# Design review: a minibinder for a Parasutterella acyl-CoA thioesterase

The target is the Tol-pal system-associated acyl-CoA thioesterase from Parasutterella, or possibly one domain of it.

Target sequence: MTEAYFDLPVRVYYEDTDCARVVYYANYLKFMERARTEWLRALGWSQEELYQRHRIVFVVAEAKVRYIRPAHLDDELIVRARISDCRRASFCFTQEILRAGEKLASGEIRCGVLNADTFRPTAMPEEMSAKFKELLIS

Starting binder, 75 residues: GVYVYTFEVNGFTIVIIIEQSEENEYEYTIDTYVFDEDGNLLASFSMSLEDEDFDPEELAEQTKEVIASIFGLDQ

Folding the sequences together gives this model.
Amino acid sequence: MTEAYFDLPVRVYYEDTDCARVVYYANYLKFMERARTEWLRALGWSQEELYQRHRIVFVVAEAKVRYIRPAHLDDELIVRARISDCRRASFCFTQEILRAGEKLASGEIRCGVLNADTFRPTAMPEEMSAKFKELLIS
Amino acid sequence: GVYVYTFEVNGFTIVIIIEQSEENEYEYTIDTYVFDEDGNLLASFSMSLEDEDFDPEELAEQTKEVIASIFGLDQ
């Protein structure tokens, strides 16, 4: 069975916090982006290679995020990503931010697949689409 | 209330709309829209949270900084 989740450990640093104590809610978007980027890399697709070889960039087209509880300086978070939809020129993530199993935030993020030169929708490579659909099953 | 903030960053426009819940004054949503130099909508973000220390100007500035960073506009 294909593993449906990717977890990225993130340590909260001073730069992530207000007055060295609490993570500003908007920084959760950055943590979520890192997890998506690292998952694609783990699957074999760096964003630089997609840009250079395939002339493709990914952009967030829509994000809906619920902030439940703040993270604090020096927390160790798990930023989880799951692929929840895959279309020809877009795909969607369901993501969570966890601290020792406690959910701090959740979100649904739709990414568009764009041609890097025209910034118009374009199809992702077939191999990538097939892999995403395999991960979607779980 | 409803609060609207507009930022121009490196030619892009970031519009942030913060709406406080009528049912719970500590609950609010932040809707952010990013437009390119030609006025095309590139992305939207909808965030909800609850915070007793509501400060819409501070929230808008923080949101703008993060969104600009995500799009590489703060260089």

The site combines a target strand, V59 to Y67, with a helical surface from Y25 to R36 and the loop residues D18 and Y24. The starting binder pairs its fourth strand with that strand and rests its helix alongside. All structures and binding changes here are computed, not measured. Each design is built on and compared with the baseline, the best design so far.

## 1. A43S

Following A43S, the binder is predicted to bind more tightly. Alanine only grazes target V60 and A61, whereas serine hydrogen-bonds to the V60 backbone, probably securing this end of the strand. Binder F71 also gains contact with target V59. This becomes the baseline.

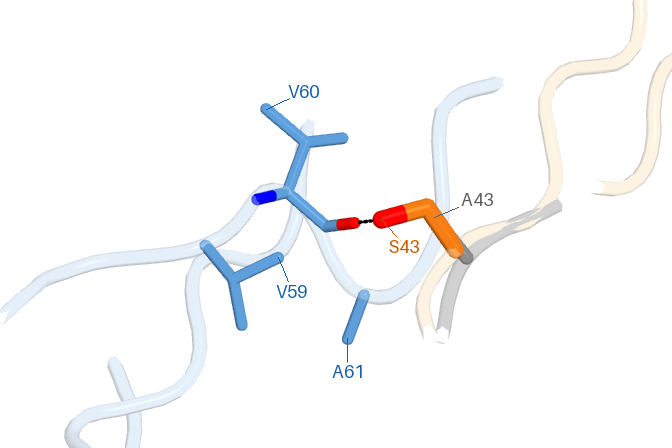
A43S beside target V59, V60 and A61, with the old side chain gray, the new one orange and target residues blue. In every panel, a dashed line is a polar contact in that particular model; some don't hold up in repeat predictions, and the text doesn't count them.

## 2. S43V

The predicted affinity conferred by S43V trails the baseline's by far, and no reliable pose emerges. Valine cannot replace serine's hydrogen bond to target V60. Since alanine gives a bound pose without that bond, valine's branched bulk may also be at fault. S43 stays.

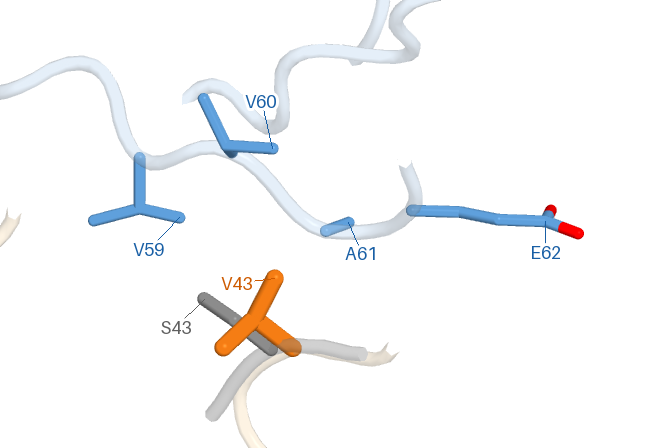
S43V with target V59, V60, A61 and E62.

## 3. L49E+Q62S

L49E+Q62S is expected to weaken binding sharply. In the baseline, binder L49 lies against target Y25 and Y67, and binder Q62 against target Y24. The variant cannot be placed with confidence, so either the added charge or the shortened side chain could be responsible. Neither is kept.

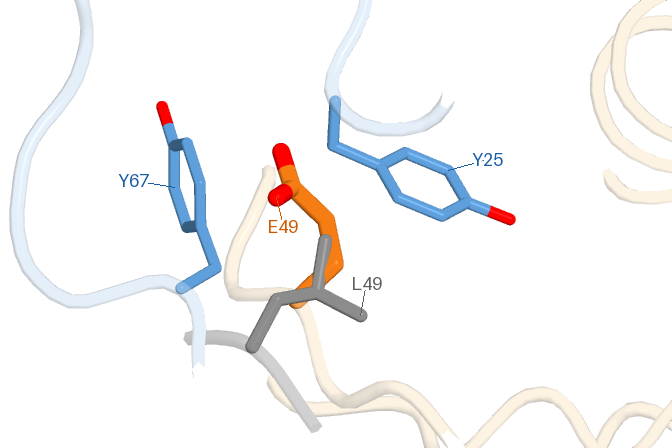
L49E with target Y25 and Y67.

## 4. I30V+S44G+S46P

In the model, I30V+S44G+S46P renders the binder far less sticky, with no dependable pose. Binder I30 has no consistent contact in the baseline, but S44 and S46 pair through their backbones with target A61, A63 and V65. Glycine loosens strands and proline lacks an amide hydrogen, so disrupted pairing is plausible. The baseline stands.

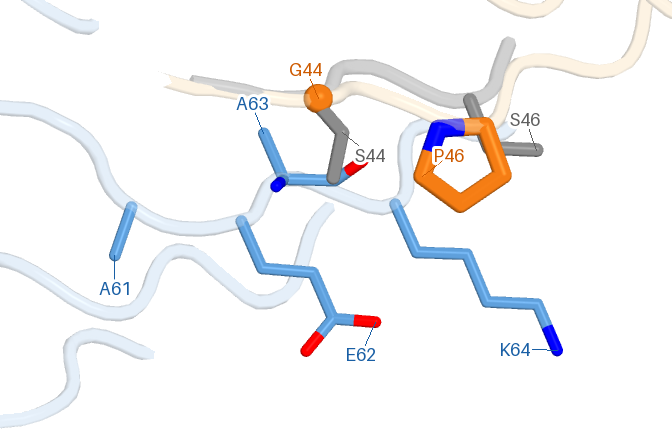
S44G and S46P laid onto the baseline pose, with target A61, E62, A63 and K64.

## 5. S48E+L59F+F71L

The S48E+L59F+F71L variant is predicted to bind much better. Binder E48 keeps the backbone bonds to target V65 and Y67 and adds packing and a salt bridge with target R66. Binder F59 meets target Y25 and Y67, where leucine only brushed Y25. Binder position 71 shifts from target V59 to V60. Charge pairing and aromatic packing may both contribute, and all three substitutions enter the baseline.

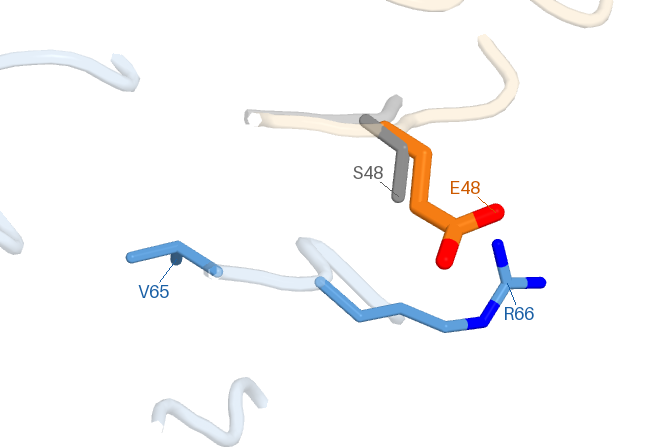
S48E with target V65 and R66.

## 6. S44D+L49V+F59Y

S44D+L49V+F59Y appears to compromise computed binding. Binder D44 preserves the strand pairing and V49 still touches target Y25 and Y67. However, binder Y59 loses Y67, and binder D51 cedes its contacts with Y25 to other residues. Repacking around the tyrosines may explain the loss, and the design is dropped.

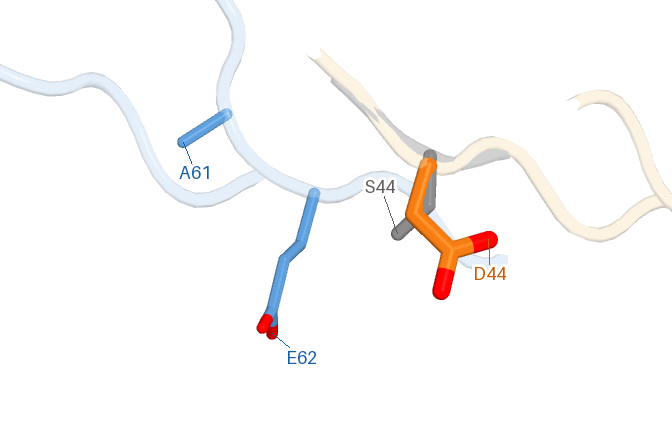
S44D with target A61 and E62.

## 7. M47I+I70F

With M47I+I70F, the binder is predicted to bind less tightly. Binder position 47 still contacts target Y67, while F70 reaches target E33 and V60 in place of L29. Target L29 also trades binder V66 for F45. The larger ring may displace the helix, though isoleucine could share the blame. Neither is retained.

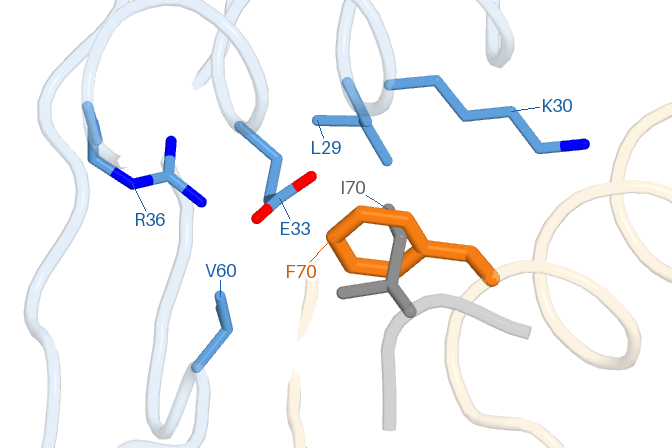
I70F with target L29, K30, E33, R36 and V60.

## 8. L42Y+F45L+V66I

The modelled affinity of L42Y+F45L+V66I falls far below the baseline's. Binder Y42 gains target V59, but L45 exchanges target V60 for L29, and I66 loses L29. Removing the ring at 45 or enlarging 66 may spoil the fit between strand and helix. The baseline is unchanged.

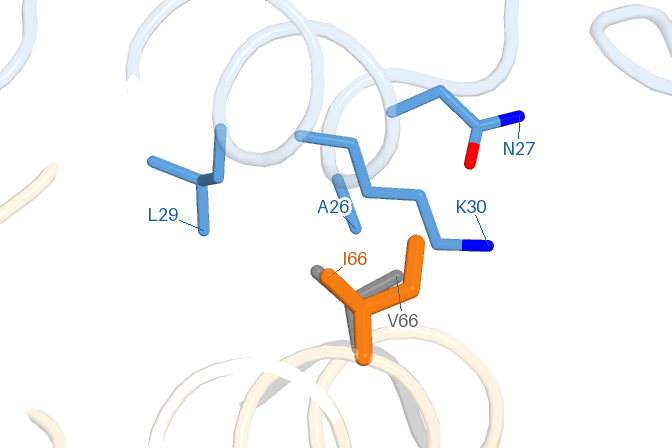
V66I with target A26, N27, L29 and K30.

## 9. L49E+E58N

L49E+E58N is expected to weaken binding greatly. Binder N58 removes a like-charge pairing with target D18, which should help if anything. Binder E49 still lies against target Y25 and Y67, so a carboxylate on this aromatic surface is the likelier problem. Both are discarded.

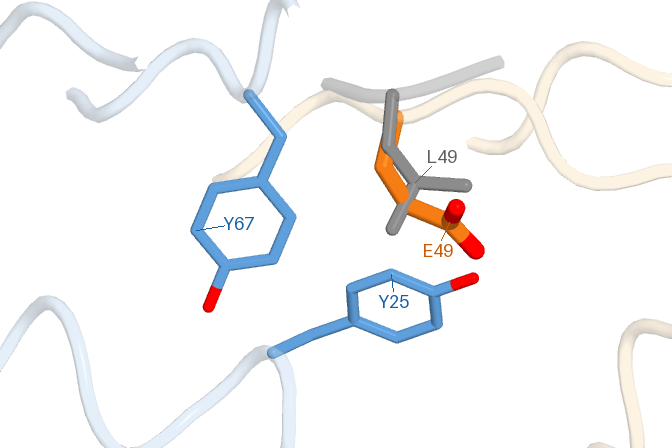
L49E beside target Y25 and Y67.

## 10. F59I

F59I renders the modelled binder less sticky. Phenylalanine rests on target Y25 and Y67, while isoleucine holds no lasting contact. Binder M47 picks up Y25, apparently without compensating. This single substitution supports the value of the ring, and F59 stays.

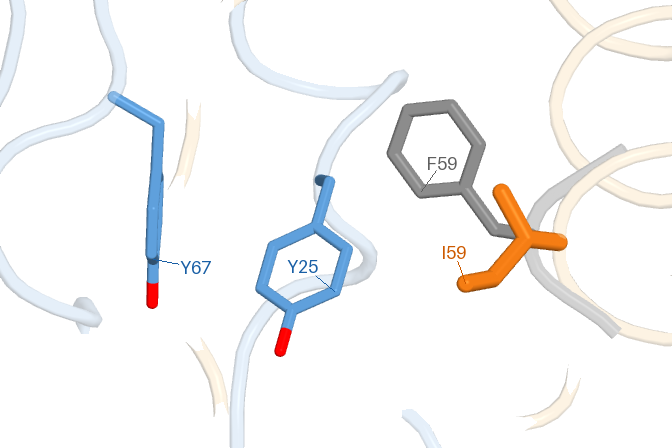
F59I with target Y25 and Y67.

## 11. Q62N

The Q62N variant is predicted to bind about as well as the baseline. Both amides lie against target Y24, suggesting that this contact tolerates a slightly shorter side chain. The baseline keeps Q62.

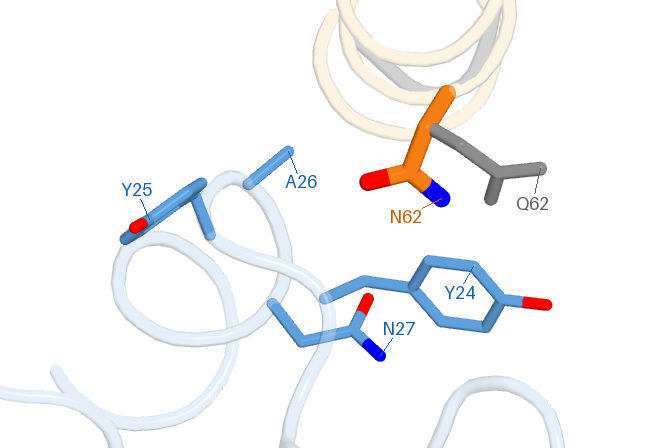
Q62N with target Y24, Y25, A26 and N27.

## 12. S46E+D51F+F59D

S46E+D51F+F59D appears to reduce predicted binding. Binder E46 keeps serine's contacts. Binder F51 packs against target Y25 and Y67 but forfeits aspartate's hydrogen bond to Y25. Binder D59 contacts Y25, including through a backbone hydrogen bond, but loses Y67. A ring at 51 may be a poor replacement for one at 59. The design is set aside.

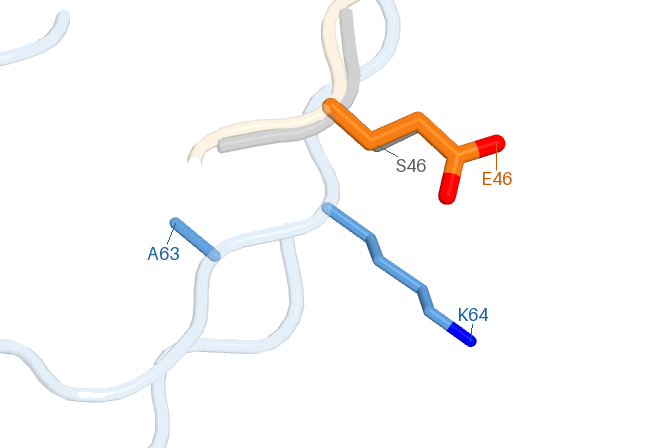
S46E with target A63 and K64.

## 13. L49D

Following L49D, the binder is expected to bind far less tightly. Aspartate still touches target Y25 and Y67, but binder D51 loses its hold on Y25 as I30, M47 and T63 move in. A short, charged side chain probably covers these rings poorly and is costly to shield from water. L49 stays.

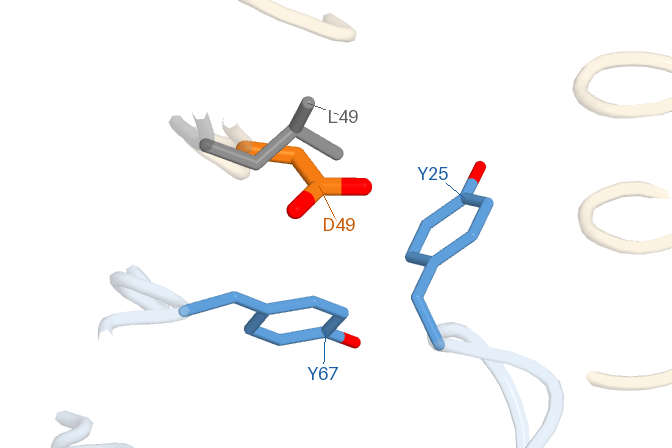
L49D with target Y25 and Y67.

## 14. L49H+V66I

The computed affinity of L49H+V66I trails the baseline's by a wide margin. Binder H49 retains target Y25 and Y67, although D51 no longer packs against Y25. Binder I66 swaps target L29 for N27. Histidine's polarity or isoleucine's extra bulk could be responsible, and neither is kept.

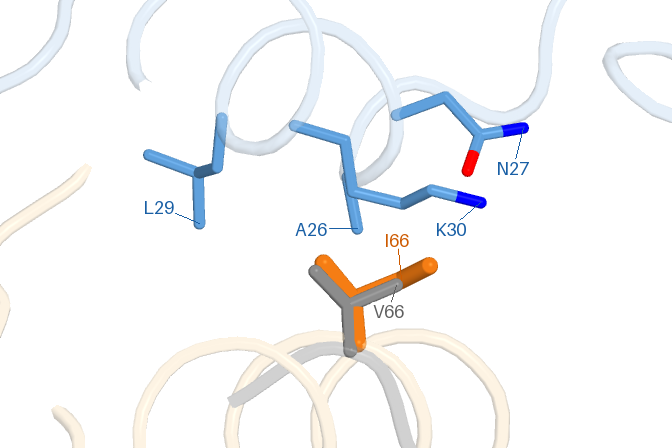
V66I beside target A26, N27, L29 and K30.

## 15. E50R+Q62N

E50R+Q62N is expected to leave binding about as is. Binder position 50 hardly reaches target Y25 and Y67 with either charge, which probably explains the tolerance. Binder N62 again preserves the contact with target Y24. The baseline stands.

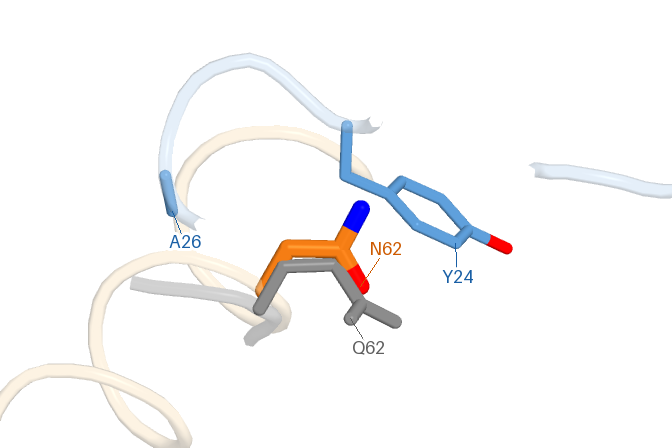
Q62N with target Y24 and A26.

## 16. S43V+L49I+V66W

S43V+L49I+V66W leaves the binder far less sticky in the model, without a credible pose. S43V alone has the same effect in design 2. That prevents a separate verdict on isoleucine against target Y25 and Y67, or on tryptophan against target A26, L29 and K30. None is carried forward.

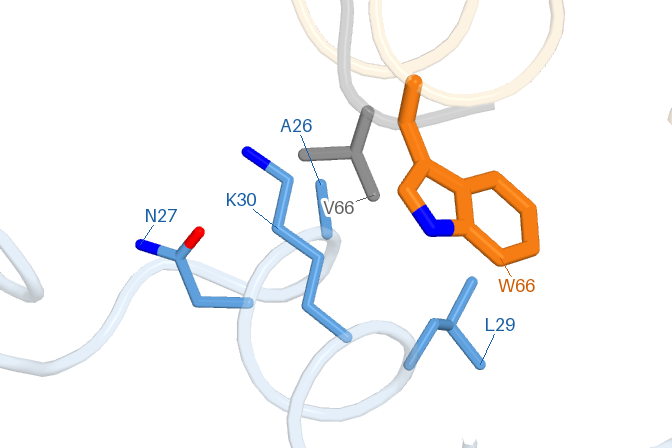
V66W with target A26, N27, L29 and K30.

## 17. S46E+M47E

The S46E+M47E variant is predicted to bind better. Binder E46 keeps the backbone bonds to target A63 and V65 and the packing against K64. Binder E47 touches target Y67 as methionine does and adds a hydrogen bond to it. That bond is a plausible source of the gain, though neither substitution is tested alone. Both join the baseline.

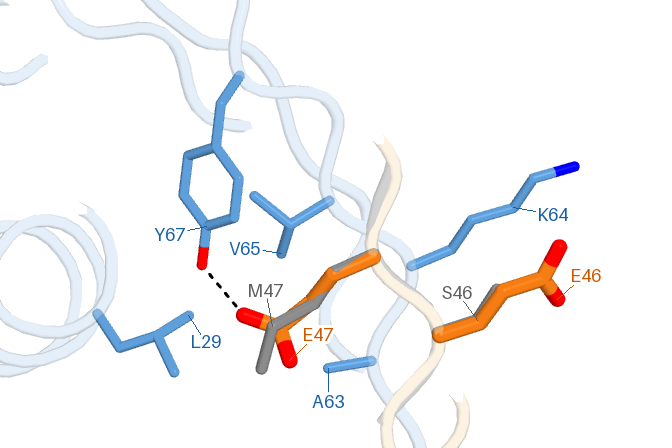
S46E and M47E with target L29, A63, K64, V65 and Y67.

## 18. T29V+V66A

T29V+V66A appears to boost predicted binding. Binder position 29 makes no sustained target contact either way, though valine may stabilize its strand. Binder A66 keeps target A26 and K30 but releases L29, while binder I70 gains target E33. The smaller side chain may let the helix settle closer. Both are kept.

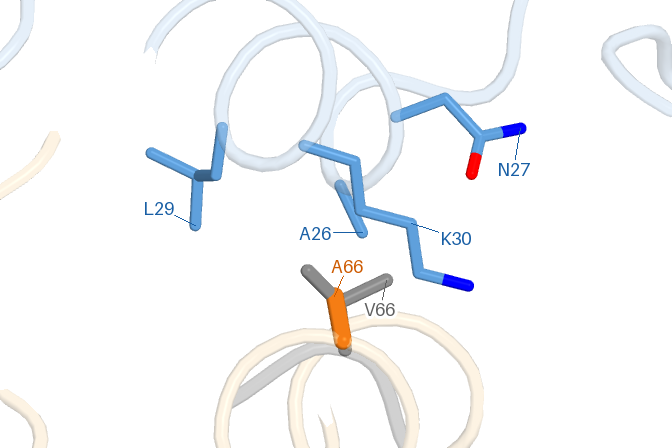
V66A with target A26, N27, L29 and K30.

## The final design and what the target wants

Design 18 is the best overall, with a confidently modelled interface and much stronger predicted binding than the start. It carries T29V+A43S+S46E+M47E+S48E+L59F+V66A+F71L.

Final binder: GVYVYTFEVNGFTIVIIIEQSEENEYEYVIDTYVFDEDGNLLSSFEEELEDEDFDPEEFAEQTKEAIASILGLDQ

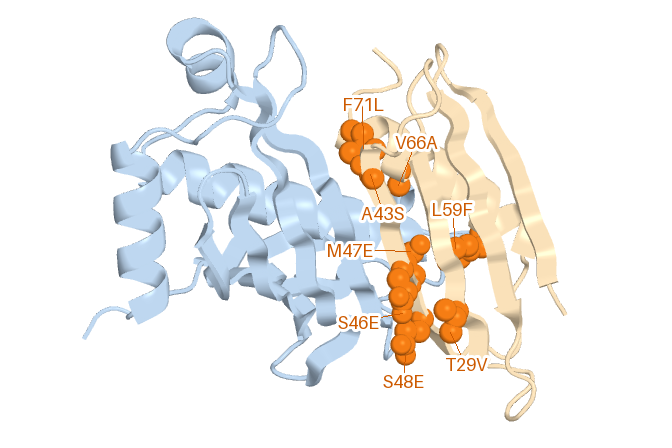
The final complex, with the target pale blue, the binder pale orange and side chains that differ from the start as orange spheres.

The predictions favor an intact binder strand whose positions 44, 46 and 48 pair with target A61 to Y67. Serine at binder 43 is preferred for bonding to the target V60 backbone. With support only from combined substitutions, they also favor phenylalanine at 45 against target V60 and A63, and glutamates at 46, 47 and 48 against target K64, Y67 and R66, respectively.

Around target Y25 and Y67, the favored binder residues are L49 and F59, with D51 hydrogen-bonding to Y25. Every design that replaces L49 or F59 is predicted to bind worse. On the binder helix, a small residue at 66 and isoleucine at 70 appear to suit target A26, L29, K30 and E33. Binder 62 accepts either amide, and 50 seems to tolerate either charge.

The clearest binder substitutions to avoid are valine at 43, acidic residues at 49 and isoleucine at 59. Glycine or proline in the pairing strand and added bulk at 66 or 70 also look unfavorable, although none is tested alone.